Side-chain replacements in a nanobody directed at a Bradyrhizobium DUF768 protein

The target was a DUF768 domain-containing protein from Bradyrhizobium. The site comprised a helical surface of aromatic and aliphatic side chains, bordered by charged residues and a loop.

Target sequence: MSTKVREFIDFWIENSIHAFDRIGAGGASQDVAELARRCIQMARDQGISERAINAEIGNLAEYIARELAAANKAETTRRQHEKGGRSEG

Starting nanobody (VHH): EVQLVESGGGLVQPGGSLTLSCAASGFTVRSYLMAWYRQAPGKKRELVAAISRKGTTLYMDSVKGRFTISRDNAKNSVYLQMNSLRAEDTAVYYCARGGDDFDEPLSWGQGTLVTVSS

Predicted starting complex, target first:
Amino acid sequence: MSTKVREFIDFWIENSIHAFDRIGAGGASQDVAELARRCIQMARDQGISERAINAEIGNLAEYIARELAAANKAETTRRQHEKGGRSEG
Amino acid sequence: EVQLVESGGGLVQPGGSLTLSCAASGFTVRSYLMAWYRQAPGKKRELVAAISRKGTTLYMDSVKGRFTISRDNAKNSVYLQMNSLRAEDTAVYYCARGGDDFDEPLSWGQGTLVTVSS
């Protein structure tokens, strides 16, 4: 078990994966392939190989896609709660 | 007029300790990822430590266990406690405010020099 790799990945996901609507104003790309490339580059700067990432979490692009989908779903739910939980009347 | 003002750098012997401080103005440190970077002469600037808006931390491997980043929201400040200093830690240390991209800081301080020499 490699806590170094897990700690890096958890931190990177927390701070780089954003709901689409938050970034839709022209912010950072949320394309899965581009996100994977950025993650690998930053990991390399921290001495973590792509092989080590794959060994810890499996397919990185799939992992990122799942985290992105979760972020978007959470944002959609938040917006629906705001609309459904309040009536102007 | 975002400003980041570092202090606490100086000359220290190997094995010694220093605490770097970063006083922020023009924004609230609570609302941003904050980080310390360093750059040694002739070397590429590198991330040393980061602290997320939620308080999770990340350290470069060579400083893990020796350095601690922290944030004091009431003082609008960020700190880097550096213990067990080594010659390779000699660098200018910069406080940075993170943006939506973890990879690209929005703002930088002017830096504070840390020299580790016997």
């Amino acid at each position: 078990m490699s806590t170094k790799v897990r700690e890096f990945i958890d931190f990177w996901i927390e701070n780089s994966i954003h709901a689409f609507d938050r970034i839709g104003a022209g912010g950072a790309s949320q394309d899965v392939a581009e996100l994977a490339r950025r993650c690998i580059q930053m990991a390399r700067d921290q001495g973590i190989s792509e092989r080590a990432i794959n060994a810890e979490i499996g397919n990185l692009a799939e992992y990122i896609a799942r985290e992105l989908a979760a972020a978007n779903k959470a944002e959609t739910t938040r917006r629906q709660h705001e609309k459904g939980g309040r009536s102007e009347g | 007029e975002v400003q980041l003002v570092e202090s606490g750098g100086g000359l220290v012997q190997p094995g010694g300790s220093l605490t770097l401080s970063c006083a922020a103005s023009g924004f609230t440190v609570r609302s941003y990822l904050m980080a310390w970077y360093r750059q040694a002469p002739g070397k590429k600037r590198e991330l040393v430590a980061a602290i997320s808006r939620k308080g999770t931390t990340l350290y470069m491997d060579s400083v893990k266990g020796r350095f601690t980043i922290s944030r004091d929201n009431a003082k609008n400040s960020v700190y880097l406690q550096m213990n067990s200093l080594r010659a390779e830690d000699t660098a200018v240390y910069y406080c940075a405010r993170g943006g939506d991209d973890f990879d690209e800081p929005l703002s930088w301080g002017q830096g504070t020099l840390v020299t580790v020499s016997s």

Numbering was sequential along each chain and followed no antibody scheme. Initially, the binder's CDR1 and CDR2 gathered around target Phe11, while CDR3 also reached target Arg38 and Met42. All structures and changes in binding came from computation, not experiment. Each variant was compared with the template, the best design up to that point.

(1) Replacement of CDR2 leucine 58 with tyrosine was predicted to strengthen binding greatly. Leucine had contacted target Phe8 and Phe11; the longer, hydroxyl-bearing ring kept both, reached target Glu7 and hydrogen-bonded to target Gln46. The backbone of binder Leu47 also bonded to Gln46. This variant became the template.

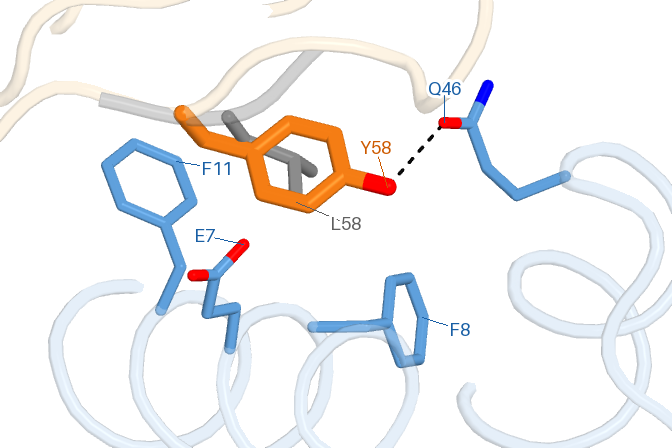
Leucine 58 (gray, old) to tyrosine (orange, new), with target Glu7, Phe8, Phe11 and Gln46 in blue. Only one of the repeated predictions is pictured each time, with dashes for its possible hydrogen bonds; the text goes by what most predictions agree on, which may be fewer bonds.

(2) Changing CDR1 leucine 33 to tryptophan lowered predicted affinity. The residue retained target Asn15 but lost Phe11, and binder Asp100 parted from target Ile23. The indole may have been too bulky for this space.

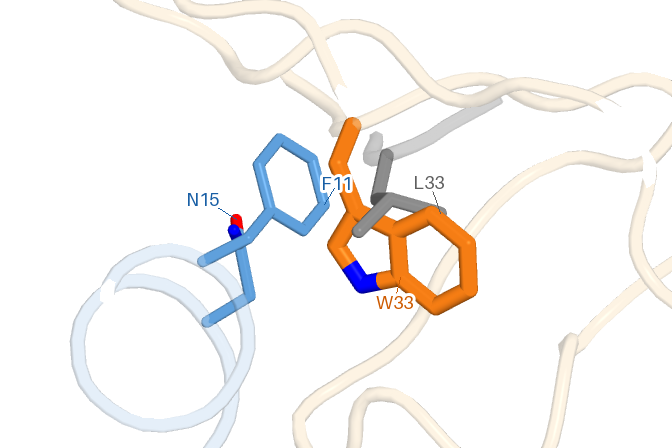
Leucine 33 to tryptophan, beside target Phe11 and Asn15.

(3) The variant taking CDR3 phenylalanine 102 to isoleucine was far inferior by the score. Both side chains contacted target Phe11, Trp12, Asn15 and Met42. However, binder Ser52 and Thr56 lost Phe11, and Thr56 lost its hydrogen bond to target Glu14, suggesting that the β-branched residue altered how the nanobody sat.

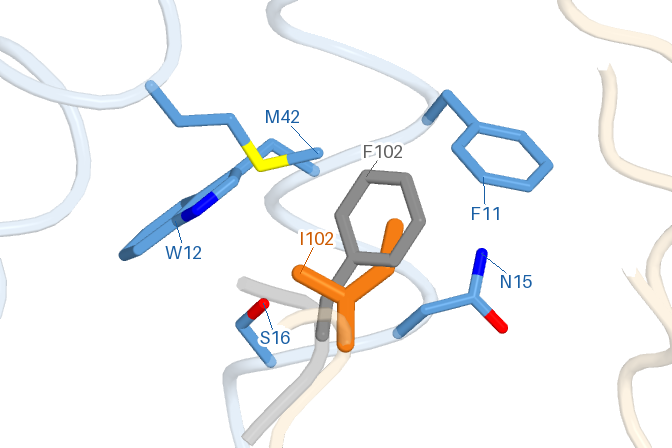
Phenylalanine 102 to isoleucine, among target Phe11, Trp12, Asn15 and Met42.

(4) Two replacements, CDR1 leucine 33 to threonine and CDR3 aspartate 101 to tyrosine, were together computed to be favorable. Thr33 kept target Phe11 and Asn15, adding a hydrogen bond to the latter. Tyr101 exchanged a salt bridge with target Arg38 for packing against target Ala28, Ser29, Leu35 and Arg38 and a hydrogen bond to the Ser29 backbone. Binder Asp103 gained a hydrogen bond to target Trp12 and packing against Arg38, with which binder Glu104 formed a salt bridge. This variant alone could not apportion credit; both replacements entered the template.

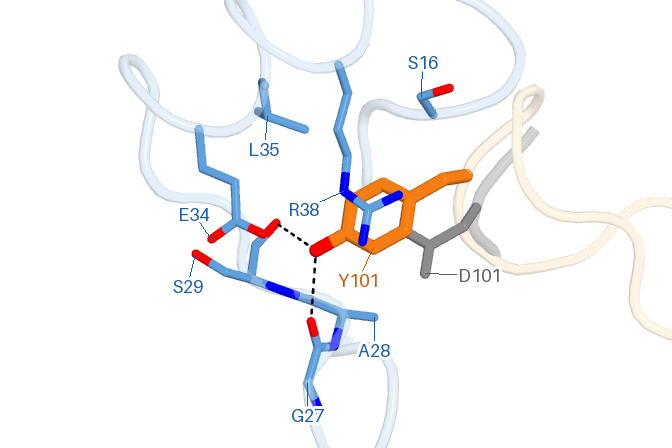
Aspartate 101 to tyrosine, with target Ala28, Ser29, Leu35 and Arg38.

(5) Changing CDR2 threonine 57 to lysine left predicted affinity essentially unchanged. Either residue only grazed target Phe11, so the new charge apparently found no partner. Threonine was retained.

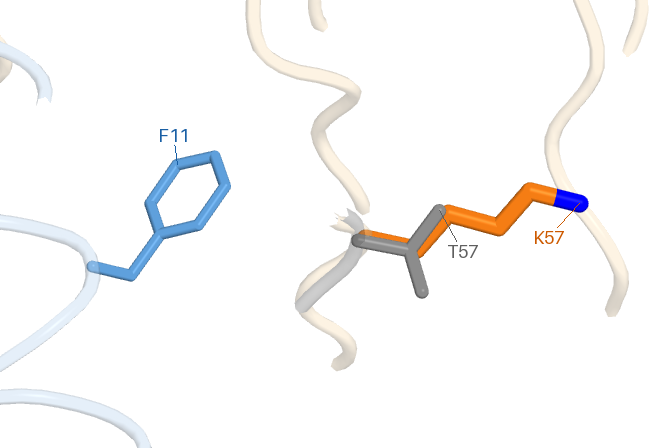
Threonine 57 to lysine, near target Phe11.

(6) Reverting both tyrosine 58 to leucine and tyrosine 101 to aspartate was predicted to weaken binding severely. The tyrosines had hydrogen-bonded to target Gln46 and Ser29, respectively. The variant could not be placed reliably on the target, so its contacts could not be interpreted.

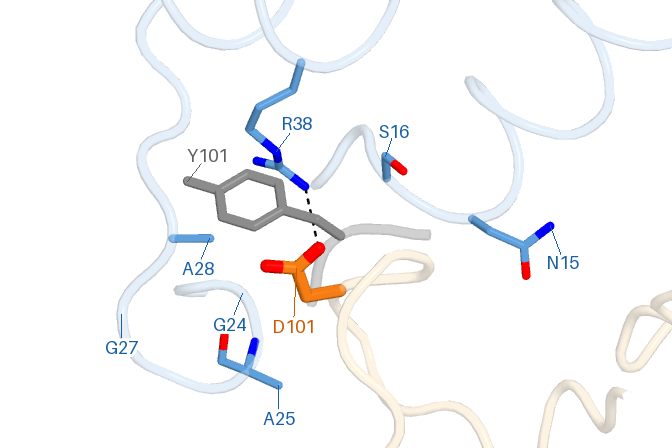
Tyrosine 101 to aspartate, with target Ser16, Ala28 and Arg38.

(7) Combining tyrosine 101 to aspartate with aspartate 103 to asparagine was inferior by the score. Asp101 recovered its salt bridge to target Arg38 but gave up target Ala28, Ser29 and Leu35. Neutral Asn103 still hydrogen-bonded to target Trp12, but traded a salt bridge for a bond to the Arg38 backbone. Either replacement could have contributed.

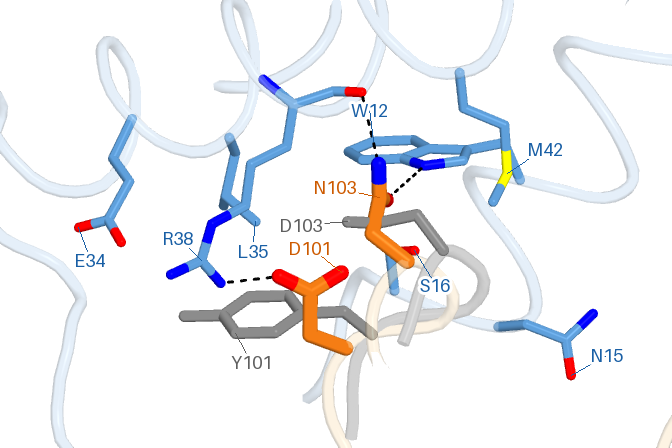
Tyrosine 101 to aspartate and aspartate 103 to asparagine, with target Trp12, Leu35, Arg38 and Met42.

(8) Truncating tyrosine 58 to alanine was computed to be about neutral. Alanine kept only target Phe11, losing Glu7, Phe8 and Gln46, so the contacts did not explain the tolerance. The gain in variant 1 may partly have reflected removal of leucine, although the template had since changed. Tyrosine stayed.

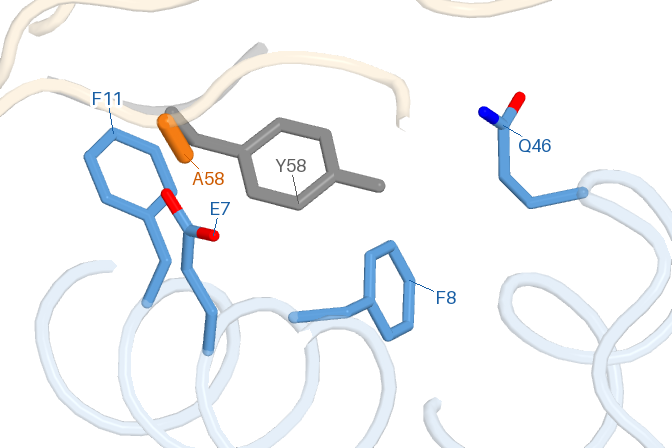
Tyrosine 58 to alanine, with target Glu7, Phe8, Phe11 and Gln46.

(9) Changing only tyrosine 101 to aspartate gave lower predicted affinity. The salt bridge with target Arg38 returned, but contacts with target Ala28, Ser29 and Leu35 disappeared, as did the bond from binder Asp103 to target Trp12. Covering this patch appeared more valuable than pairing a charge there.

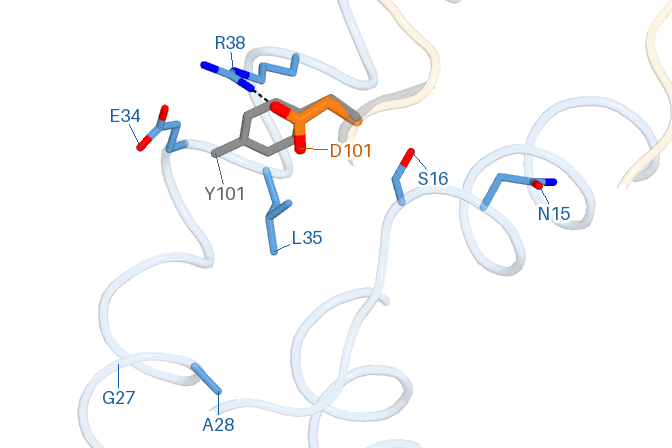
Tyrosine 101 to aspartate, beside target Ala28, Leu35 and Arg38.

(10) Lengthening CDR2 serine 52 to glutamine was computed to be unfavorable. Glutamine lay against target Phe11 and Glu14 without serine's hydrogen bond to Glu14, and binder Thr33 lost Phe11. The short hydroxyl side chain probably matched the distance to the carboxylate better.

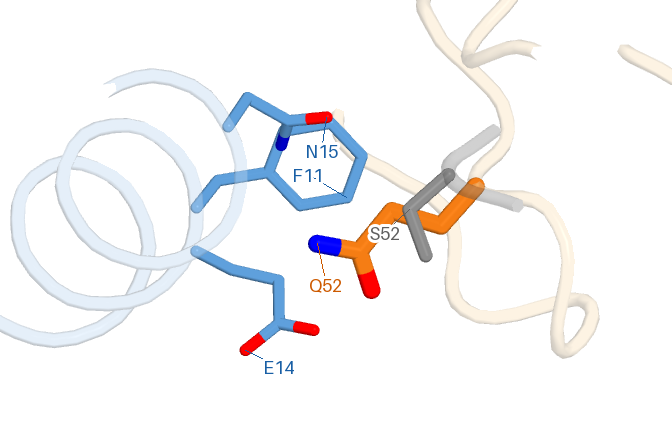
Serine 52 to glutamine, with target Phe11, Glu14 and Asn15.

(11) With phenylalanine 102 changed to methionine, predicted affinity was about the same. Methionine preserved contacts with target Phe11, Trp12, Asn15 and Met42, and the backbone hydrogen bond to target Ser16. Being flexible and unbranched, it may have fitted where isoleucine could not. The template kept phenylalanine.

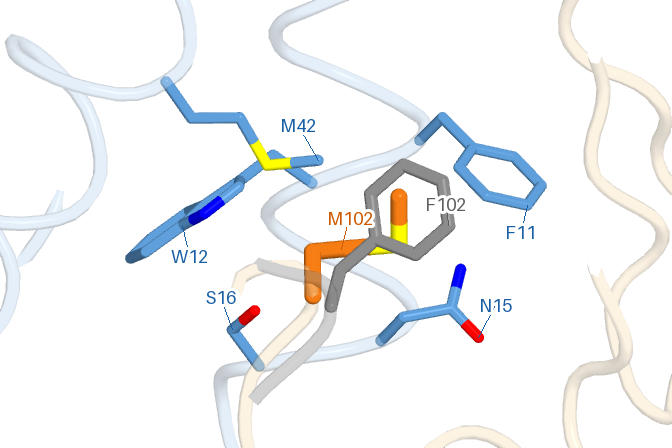
Phenylalanine 102 to methionine, among target Phe11, Trp12, Asn15, Ser16 and Met42.

(12) The variant taking tyrosine 101 to leucine was comparable by the score and was not adopted. Leucine lost target Ser29 and Leu35 but rested against target Ser16, Ala28 and Arg38. This suggested that nonpolar bulk mattered more than tyrosine's hydrogen bond.

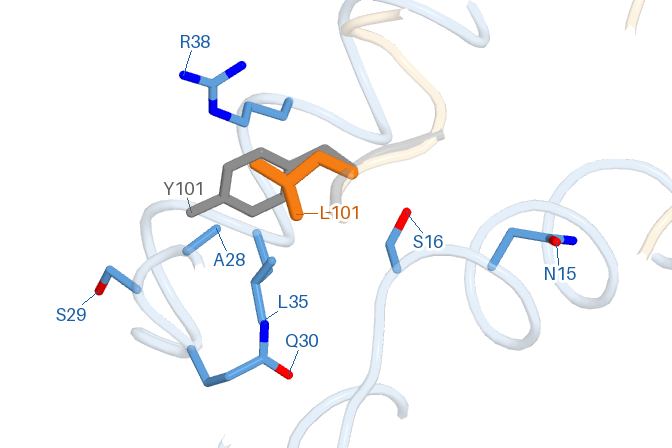
Tyrosine 101 to leucine, with target Ser16, Ala28, Ser29, Leu35 and Arg38.

(13) Changing CDR2 lysine 54 to arginine had little effect on predicted binding. Both cations made only glancing contact with target Glu14, consistent with a peripheral position. Lysine remained.

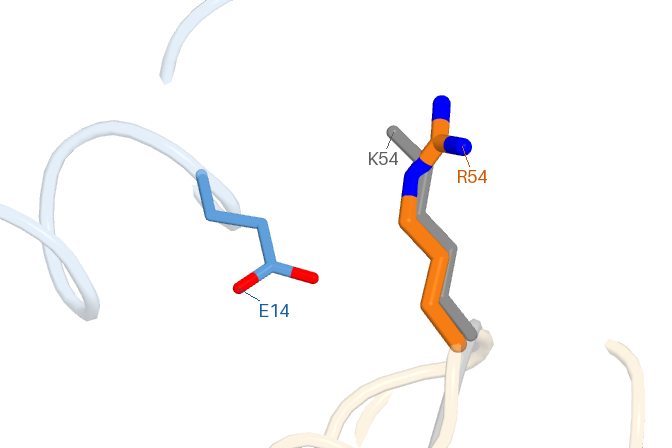
Lysine 54 to arginine, near target Glu14.

(14) On its own, aspartate 103 to asparagine was predicted to weaken binding. The amide kept target Met42 but lost the salt bridge to target Arg38 and the hydrogen bond to target Trp12; binder Leu47 also left target Gln46. Both asparagine variants lacked this salt bridge, pointing to charge as the likely cause.

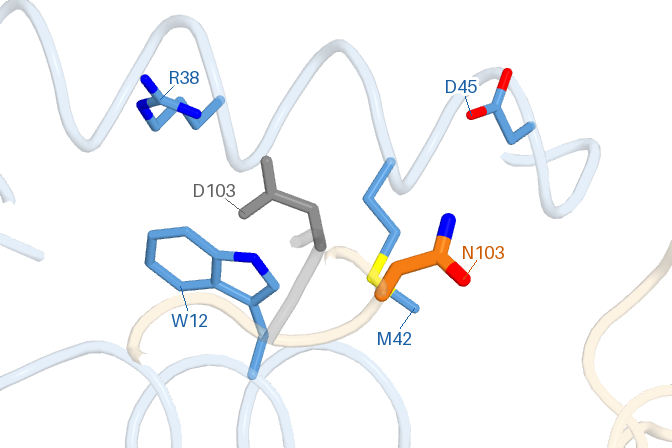
Aspartate 103 to asparagine, with target Trp12, Arg38, Met42 and Asp45.

(15) Predicted affinity was higher after CDR3 glycine 98 was changed to phenylalanine. Glycine had made no stable contact, and the ring merely brushed target Met42. Binder Phe102, however, gained target Phe8 and a backbone hydrogen bond to target Trp12 while losing Asn15, and binder Leu47 and Tyr58 lost their hydrogen bonds to target Gln46. The benefit was possibly indirect, through the shape or rigidity of CDR3. This variant became the template.

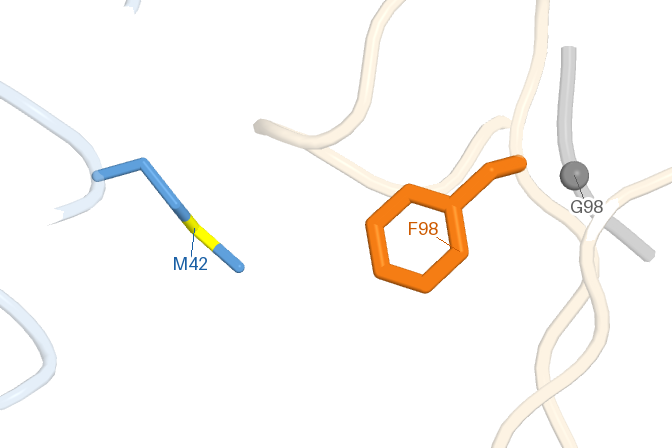
Glycine 98 to phenylalanine, near target Met42.

(16) In the new template, tyrosine 101 to aspartate was computed to be strongly unfavorable. Packing against target Ser16, Ala28, Leu35 and Arg38 and the bond to the Ser29 backbone gave way to just a salt bridge with Arg38. Binder Asp100 lost Ala28 and binder Phe102 lost target Phe8, suggesting that bulk at 101 also supported its neighbors.

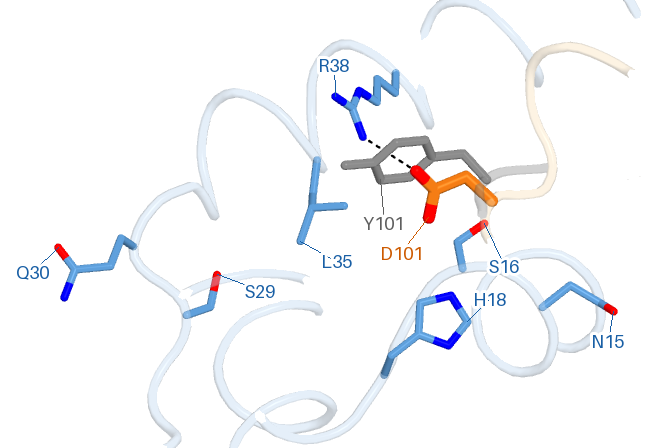
Tyrosine 101 to aspartate, with target Ser16, Ser29, Leu35 and Arg38.

(17) Changing CDR2 threonine 56 to isoleucine produced a variant inferior by the score. Without the hydroxyl, the hydrogen bond to target Glu14 vanished, and contact with target Phe11 became marginal. As at position 52, a small donor seemed preferred.

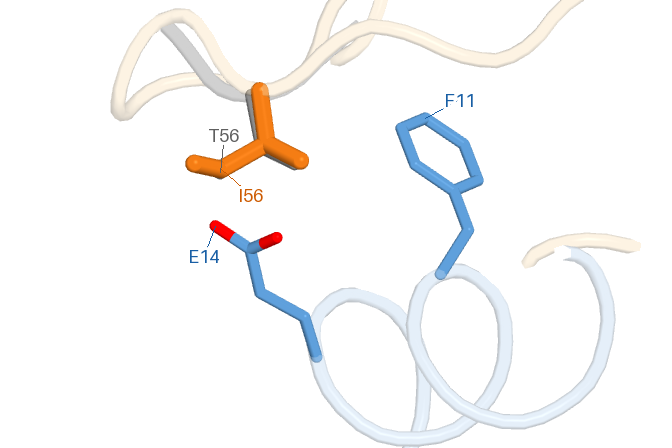
Threonine 56 to isoleucine, beside target Phe11 and Glu14.

(18) Enlarging tyrosine 58 to tryptophan left predicted binding much as it was. The indole retained target Phe8 and Phe11 and exchanged target Glu7 for Gln46, apparently an even trade. The template was unchanged.

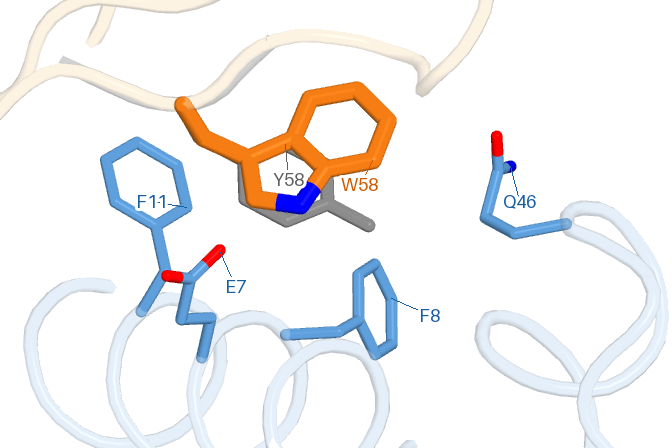
Tyrosine 58 to tryptophan, with target Glu7, Phe8, Phe11 and Gln46.

The best design overall was variant 15, carrying Thr33, Tyr58, Phe98 and Tyr101. Its predicted affinity was far higher than that of the starting nanobody, and its interface was modelled with confidence.

Final sequence: EVQLVESGGGLVQPGGSLTLSCAASGFTVRSYTMAWYRQAPGKKRELVAAISRKGTTYYMDSVKGRFTISRDNAKNSVYLQMNSLRAEDTAVYYCARFGDYFDEPLSWGQGTLVTVSS

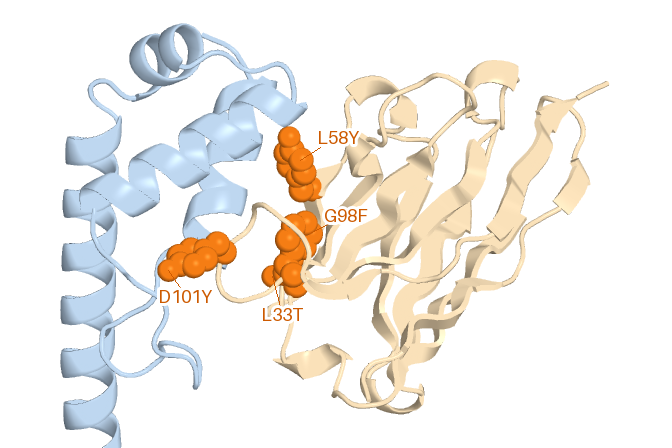
The final complex, with the target pale blue, the binder pale orange and side chains differing from the start as orange spheres.

The predictions favored a binder that surrounded target Phe11 and laid CDR3 across target Trp12, Arg38 and Met42. Within CDR3, they favored tyrosine or leucine over aspartate at 101, phenylalanine or methionine over β-branched isoleucine at 102, a negative charge over an amide at 103, and phenylalanine over glycine at 98. Small hydroxyl residues were preferred at binder positions 52 and 56, facing target Glu14, where a longer amide and a nonpolar chain, respectively, were replacements to avoid. At binder position 58, tyrosine was favored over leucine, although alanine and tryptophan were tolerated. Position 33 accommodated threonine, never tested alone, and disfavored bulky tryptophan, while the cationic replacements at peripheral positions 54 and 57 offered no predicted gain.